The target is a predicted acetyltransferase from Actinomycetes, with the sequence: MIALVLPAHDRRDSWLESVREFAGATLHGYATFGFEADALADSATFDRWLAREVAQRTEGQDGFVPATVFWIVDDAAPERVLGSIHLRHELNDWLLADGGHVGYGIRPSARGRGVATAALALVIDEARVMGIDRLLLICDADNPASRATIVAAGGELEDVRGAYERYWIRLT

The starting binder is a nanobody, numbered sequentially along the chain shown: EVQLVESGGGVVQPGGSLRLSCVASRIDLSSSIMAWYRQTPGNQRDWLATIFKDGSAMYADSVKGRFTVSRDNAKNTVYLQMNSLRPEDTALYYCRDVINLYWGQGTLVTVSS

Modelled complex:
Amino acid sequence: MIALVLPAHDRRDSWLESVREFAGATLHGYATFGFEADALADSATFDRWLAREVAQRTEGQDGFVPATVFWIVDDAAPERVLGSIHLRHELNDWLLADGGHVGYGIRPSARGRGVATAALALVIDEARVMGIDRLLLICDADNPASRATIVAAGGELEDVRGAYERYWIRLT
Amino acid sequence: EVQLVESGGGVVQPGGSLRLSCVASRIDLSSSIMAWYRQTPGNQRDWLATIFKDGSAMYADSVKGRFTVSRDNAKNTVYLQMNSLRPEDTALYYCRDVINLYWGQGTLVTVSS
Repeated sequence: MIALVLPAHDRRDSWLESVREFAGATLHGYATFGFEADALADSATFDRWLAREVAQRTEGQDGFVPATVFWIVDDAAPERVLGSIHLRHELNDWLLADGGHVGYGIRPSARGRGVATAALALVIDEARVMGIDRLLLICDADNPASRATIVAAGGELEDVRGAYERYWIRLT
Repeated sequence: EVQLVESGGGVVQPGGSLRLSCVASRIDLSSSIMAWYRQTPGNQRDWLATIFKDGSAMYADSVKGRFTVSRDNAKNTVYLQMNSLRPEDTALYYCRDVINLYWGQGTLVTVSS
């Protein structure tokens, strides 16, 4: 069964392996903005990232909104990080236009197993308890897997802006 | 280590009232969103109420009008006032830090005639 956990040292090595599997591709949902992926293997750098993400859950930092990064695991092998899903608790103007509430990425070796769909359903449950009325999700127009995940979760297309499609999921 | 400790559970007759407390240690509740859940045997935990940083609250339909959640940040405590209790309210009651995903150990409420 897919579960969400908060970042911590006990899964750090597996999470770093997941980062390396992306091989320089964009780490959607990993919340690593401001950190180079290669540098996160350094223990002091990881500690700074973790401290930032802990603080970010309760208050926005440096112009960013409050947000939670989750690591995605399977209860059958809970030590292995399958990917990451990032929930912003609110939107600013940038997120309303471009970022949305939710970003996620599944390590290549775990794709095609319904992991993203299950993780999004769990994040929807968390968002509902936080009193969020609807979630904005944005996918590339040429990303049918992401579109299928969003639509399966009840996403309704609002508009298309350039290469991006913007969907709302109603939680109430 | 962070701990959430619920108390105030017990046995009460239908129509009665109980007030549950959730005291946090090593985490400041004033910066968090807190919630109450309950669990009956063989079932998943059900969300009951959320209390926001500003003291406003949100309730599940099943308890709206009967339960009131409140917070006392000076005491690092969240409360659940439960009125007009029914036998179906019998459950293990949990508080939760929704932001940091901490759970308490639960306090048992039994509503029985």

All structures and effects on binding described here come from computation, and none has been measured.

## Substitutions in all three loops

What happens when the binder takes Ser31 to Arg, Thr50 to Arg, Lys53 to Val and Arg96 to Lys together? Ser31 grazes target Thr58, Thr50 and Lys53 hydrogen-bond to the target backbone at Val129 and Thr58 respectively, and Arg96 forms a salt bridge with target Glu126.

The predicted loss is large, and the starting design remains the incumbent, the best so far. The candidate cannot be placed reliably on the target, perhaps because three polar interactions are disturbed at once.

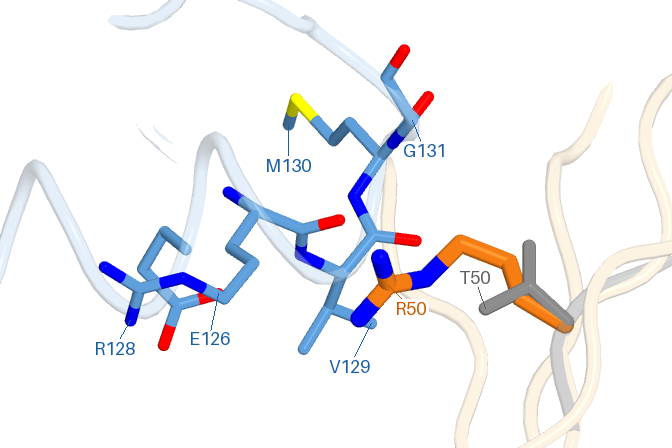
Thr50 to Arg is overlaid on the earlier pose near target Glu126 and Arg128 through Gly131, with the old side chain gray, the new one orange and the target's residues blue. These views use one predicted model apiece and draw its polar contacts as dashes; the discussion ignores those that don't recur across predictions.

## Phe52 to Ala

Binder Phe52 rests against target Met130 and Gly131. What does Phe52 to Ala do?

This candidate is expected to be a far weaker binder and is dropped. No dependable binding arrangement emerges, probably because a methyl group cannot reach the surface that the ring covers.

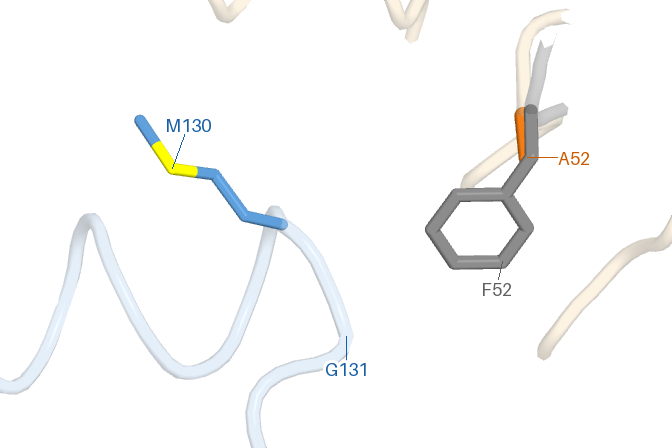
Phe52 to Ala is shown beside target Met130 and Gly131.

## Positions 56 and 58

How does the binder fare with Ser56 to Lys and Met58 to Ile? Both lie in CDR2, where Ser56 has no lasting target contact and Met58 lies against target Val129 and Gly131.

The pair is computed to be favorable and becomes part of the incumbent. Lys56 finds no steady partner, Ile58 only brushes target Arg128, Val129 and Gly131, and binder Phe52 loses its contact with Gly131. These contacts do not explain the gain, and neither substitution can be credited alone.

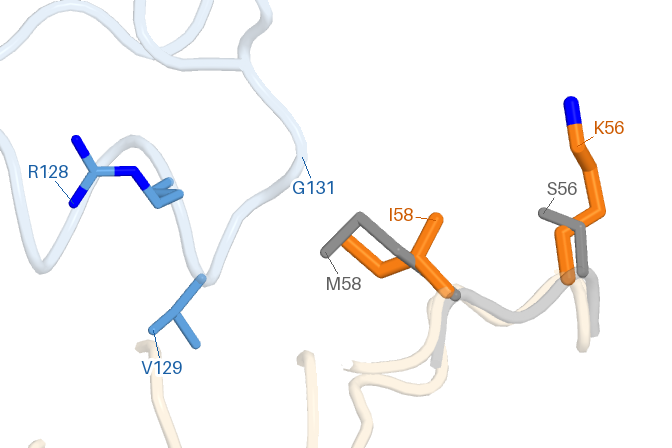
Met58 to Ile and Ser56 to Lys appear with target Arg128, Val129 and Gly131.

## Asn100 to Asp

In the binder's CDR3, Asn100 hydrogen-bonds to target Arg57. What follows from adding a negative charge with Asn100 to Asp?

Predicted affinity is about the same, so the incumbent stays. Asp100 forms a salt bridge with Arg57, but the cost of drawing a charged group out of water may cancel the added attraction.

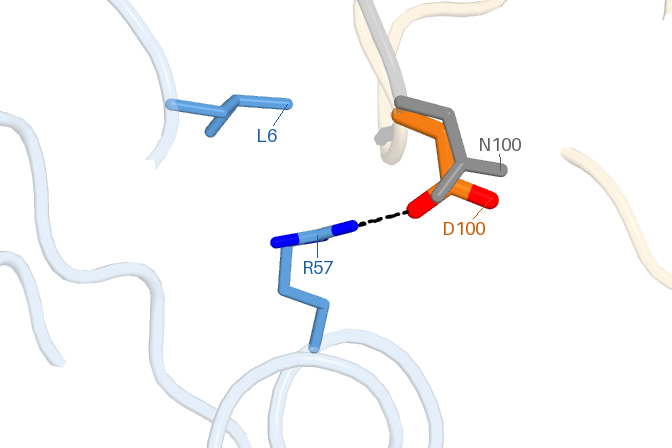
Asn100 to Asp is drawn with target Leu6 and Arg57.

## Ser32 to Pro

Binder Ser32, in CDR1, makes no consistent contact with the target. Does Ser32 to Pro matter?

It is expected to enhance affinity and is carried forward. Pro32 settles against target Thr58 and binder Ile33 gains contact with target Met130, although binder Lys53 loses its hydrogen bond to the Thr58 backbone. The added packing plausibly outweighs that bond, and proline may also steady the loop.

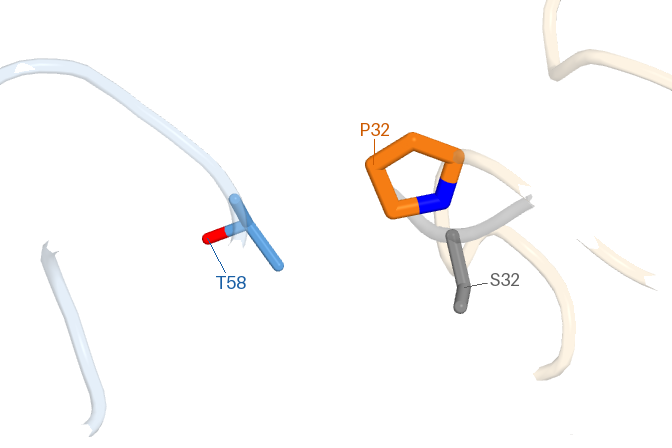
Ser32 to Pro is shown next to target Thr58.

## Position 50 with three CDR3 neighbors

What comes of combining Thr50 to Gln, Val98 to Leu, Ile99 to Glu and Asn100 to Gln? In the incumbent, Thr50 bonds to the backbone of target Val129, Val98 sits on target Val129 and Met130, and Ile99 and Asn100 meet target Arg57 through packing and a hydrogen bond respectively.

The combination is computed to be strongly unfavorable and is discarded. It yields no trustworthy bound structure. Longer side chains at 50 and 98 may crowd Val129, though the four effects cannot be separated.

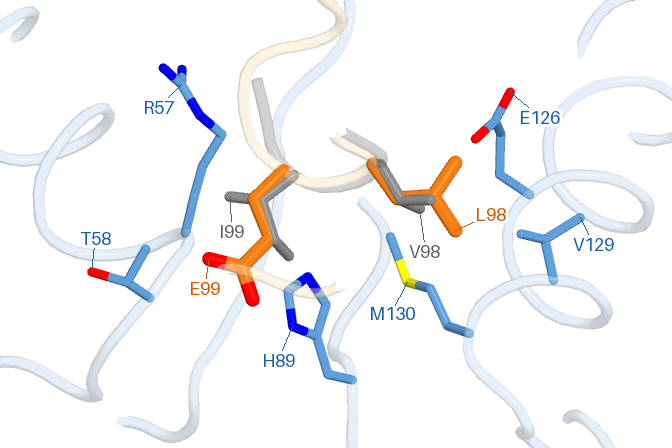
Ile99 to Glu and Val98 to Leu are overlaid on the earlier pose among target Arg57, Thr58, His89, Glu126, Val129 and Met130.

## Ile58 to Ser

Binder Ile58 only skims target Arg128, Val129 and Gly131. What is the effect of Ile58 to Ser?

The substitution is expected to reduce affinity, so isoleucine stays. Ser58 keeps no steady contact with the target, which suggests that even a light nonpolar touch contributes here.

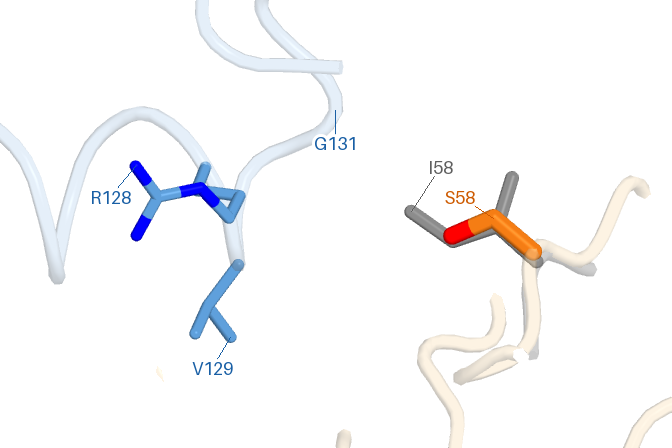
Ile58 to Ser appears beside target Arg128, Val129 and Gly131.

## Two leucines

How do Leu29 to Lys and Leu101 to Asn affect the binder? Leu29 has no regular partner on the target, while Leu101 leans on target Leu6 and Phe70.

There is no clear predicted gain or loss, and the incumbent is retained. Lys29 grazes target Thr58, and Asn101 keeps the Leu6 contact without the one to Phe70. Packing on Phe70 seems dispensable, unless the two substitutions offset each other.

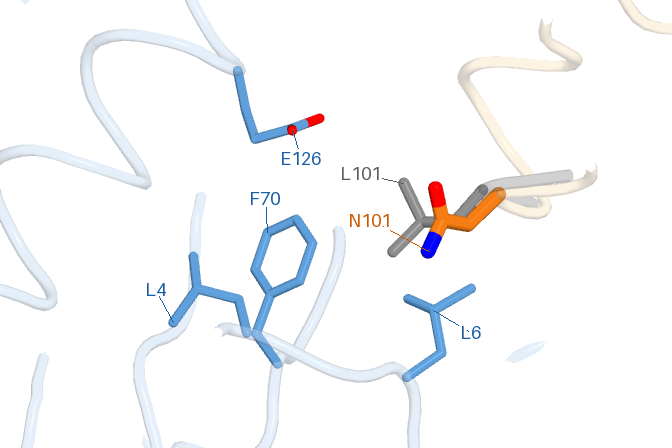
Leu101 to Asn is shown with target Leu4, Leu6, Phe70 and Glu126.

## Asp28 to Pro

Binder Asp28, in CDR1, has no stable contact with the target. What does Asp28 to Pro bring?

The change is computed to be roughly neutral and is not adopted. Pro28 does not engage the target either, so any stiffening at this position apparently does little for the interface.

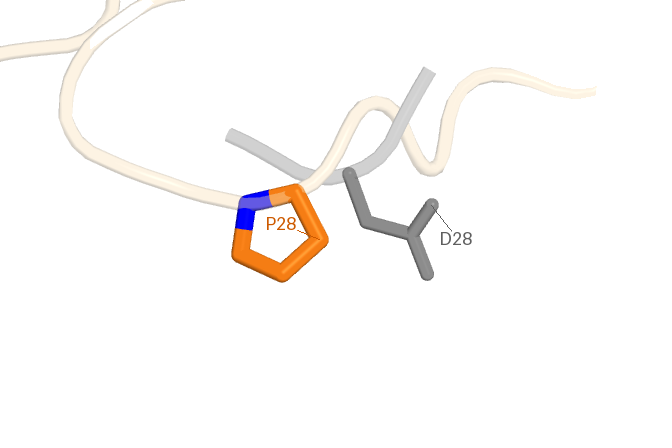
Asp28 to Pro is shown with no target residue near enough to draw.

## Positions 50 and 58

What if the binder takes Thr50 to Trp and Ile58 to Val? Thr50 hydrogen-bonds to the backbone of target Val129, and Ile58 lightly touches target Arg128, Val129 and Gly131.

A much weaker binder is expected, and the incumbent stands. The candidate finds no convincing position on the target. Tryptophan removes the threonine hydroxyl and adds a bulky ring system, a likely cause, although valine's share is unknown.

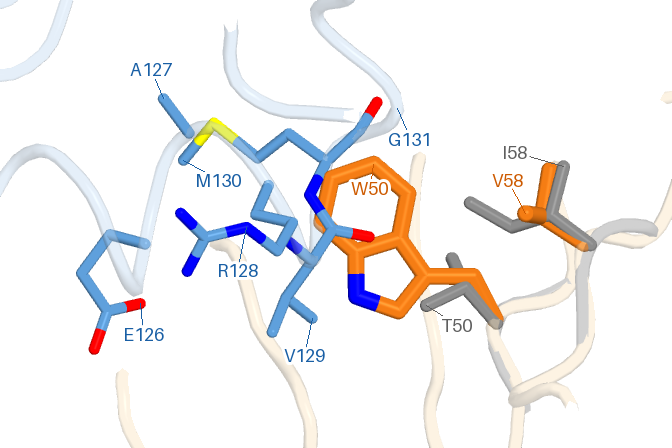
Thr50 to Trp and Ile58 to Val are overlaid on the earlier pose along target Glu126 through Gly131.

## Leu101 to Arg

Binder Leu101 makes nonpolar contact with target Leu6 and Phe70. How does Leu101 to Arg compare?

The result is a predicted loss, so the incumbent keeps leucine. Yet Arg101 retains both contacts, hydrogen-bonds to the backbone of target Leu4 and forms a salt bridge with target Glu126. Meanwhile, packing on target Met130 passes from binder Val98 to Ile99. The contacts offer no clear explanation, though arginine may compete with binder Arg96 for Glu126.

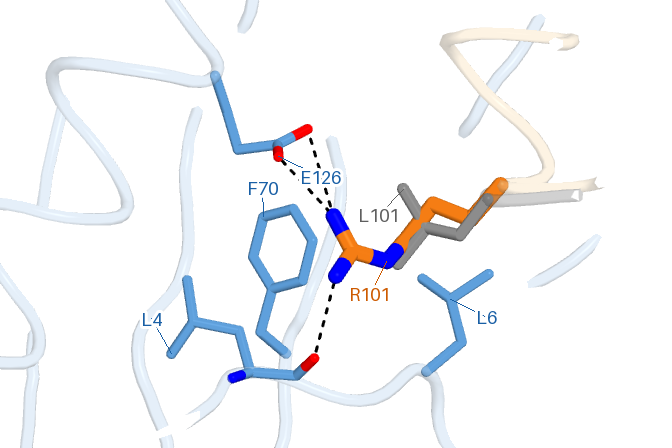
Leu101 to Arg is drawn among target Leu4, Leu6, Phe70 and Glu126.

## Val98 to Asp

Binder Val98 nestles against target Val129 and Met130. What happens with Val98 to Asp, similar in size but charged?

It is expected to reduce affinity sharply and is rejected. The modelled binder shifts to a different pose, where Asp98 just reaches target Pro144 and Ala148. Burying a carboxylate against the original nonpolar patch is probably too costly.

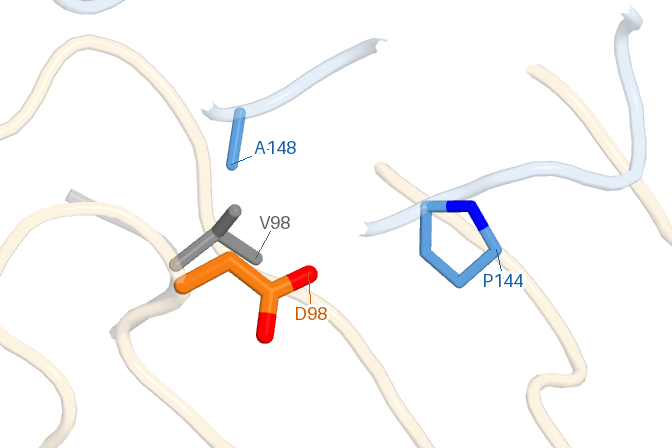
Val98 to Asp is shown near target Pro144 and Ala148, with the old binder overlaid on the new pose.

## Positions 32 and 57

Where do Pro32 to Asp and Ala57 to Thr lead? Binder Pro32 rests on target Thr58, whereas Ala57 has no persistent target contact.

They lead to a large predicted loss, and neither is kept. Neither new residue holds a contact with the target, and binder Ile33 loses its packing on target Met130. Disruption of CDR1 is the likelier cause, but Thr57 cannot be ruled out.

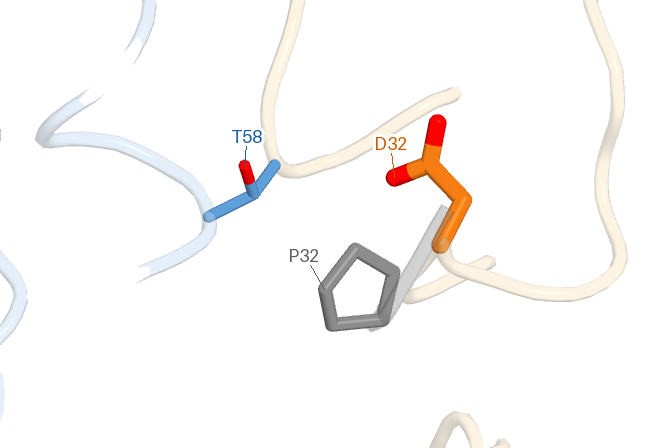
Pro32 to Asp appears with target Thr58.

## Positions 50, 52, 100 and 101

What results from Thr50 to Gln, Phe52 to His, Asn100 to Asp and Leu101 to Phe? Binder Thr50 and Asn100 hydrogen-bond to the target's Val129 backbone and Arg57 respectively, Phe52 covers target Met130, and Leu101 touches target Leu6 and Phe70.

This set is computed to be highly unfavorable, leaving the incumbent in place. No reliable complex is predicted. Asp100 alone is about neutral, so suspicion falls on the other three, particularly Gln50, since every candidate so far that replaces Thr50 fares badly.

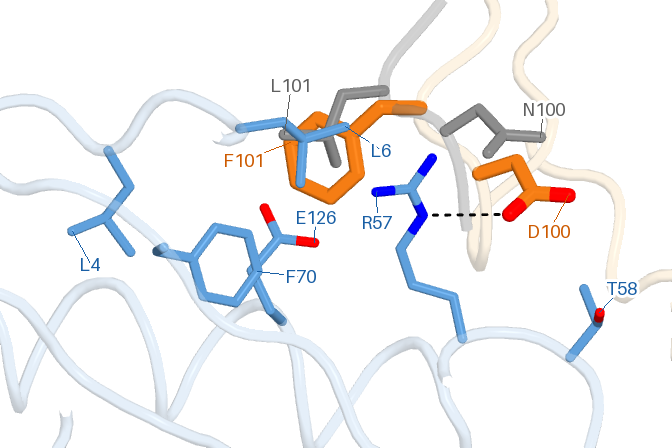
Leu101 to Phe and Asn100 to Asp are shown with target Leu4, Leu6, Arg57, Thr58, Phe70 and Glu126.

## Positions 32, 52, 100 and 101

What results from Pro32 to Arg, Phe52 to Arg, Asn100 to Asp and Leu101 to Asn? Binder Pro32 lies on target Thr58, Phe52 on target Met130 and Leu101 on target Leu6 and Phe70, while Asn100 hydrogen-bonds to target Arg57.

This candidate is expected to be a stronger binder and becomes the incumbent. Arg52 hydrogen-bonds to the Met130 backbone and Asp100 forms a salt bridge with Arg57, while Arg32 and Asn101 only brush Thr58 and Leu6 respectively. Binder Thr50 also gains packing on target Val129, and binder Ile58 on target Gly131.

Asp100 and Asn101 each appear in an earlier neutral candidate, so the arginines may be responsible, with Arg52 perhaps seating CDR2 more snugly. No candidate isolates either one, and the four substitutions may depend on each other.

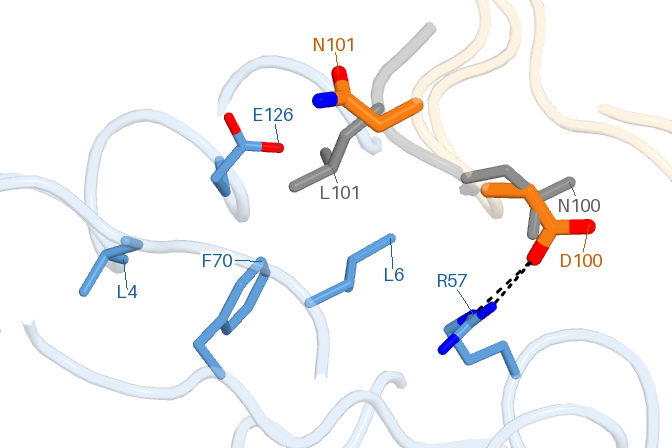
Leu101 to Asn and Asn100 to Asp are shown with target Leu4, Leu6, Arg57, Phe70 and Glu126.

## Positions 50 and 99

How does the new incumbent respond to Thr50 to Trp and Ile99 to Gln? Thr50 presses against target Val129 and bonds to its backbone, while Ile99 lies along target Arg57 and hydrogen-bonds to it through its own backbone.

The predicted loss is large, and both substitutions are set aside. The binder can no longer be positioned with confidence. Tryptophan again seems too bulky for position 50, though losing the nonpolar Ile99 side chain may add to the cost.

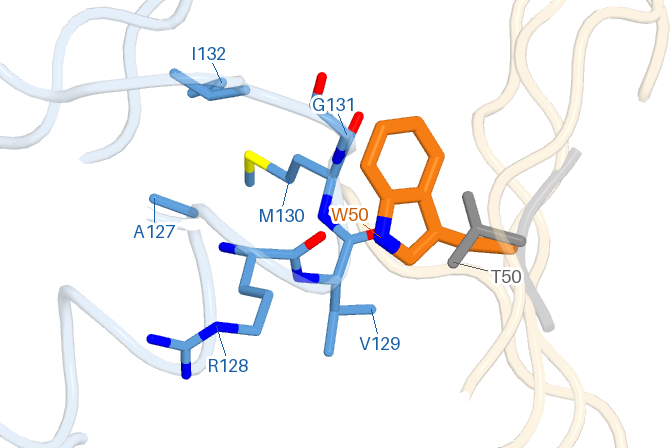
Thr50 to Trp is overlaid on the earlier pose beside target Ala127 through Ile132.

## What the predictions favor

The best design overall carries Ser32 to Arg, Phe52 to Arg, Ser56 to Lys, Met58 to Ile, Asn100 to Asp and Leu101 to Asn. It has a confidently modelled interface and is expected to be a far stronger binder than the starting nanobody.

Its sequence is: EVQLVESGGGVVQPGGSLRLSCVASRIDLSSRIMAWYRQTPGNQRDWLATIRKDGKAIYADSVKGRFTVSRDNAKNTVYLQMNSLRPEDTALYYCRDVIDNYWGQGTLVTVSS

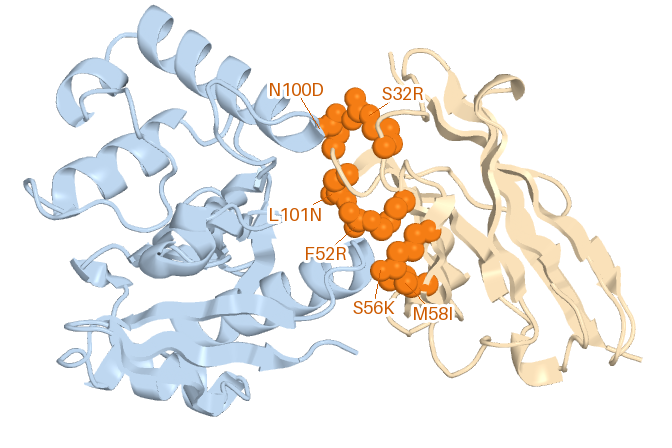
The whole final complex shows the target in pale blue and the binder in pale orange, with side chains that differ from the start as orange spheres.

The predictions favor a binder that covers target Val129, Met130 and Gly131 with nonpolar side chains, here Ile33, framework Trp47, Ile58 and Val98. They also favor hydrogen bonds to the backbone of that stretch, from a small residue at binder position 50, threonine, and a long one at 52, arginine. Two charge pairs complete the interface: binder Arg96 with target Glu126, and binder Asp100 with target Arg57, which binder Ile99 also holds. Asparagine serves about as well at 100 when compared directly, and position 101 appears to tolerate a small polar residue.

Single substitutions argue against aspartate at binder position 98, alanine at 52, serine at 58 and arginine at 101, despite the extra contacts that this arginine makes. Larger residues at 50 and aspartate at 32 also look best avoided, although that evidence comes only from combined substitutions.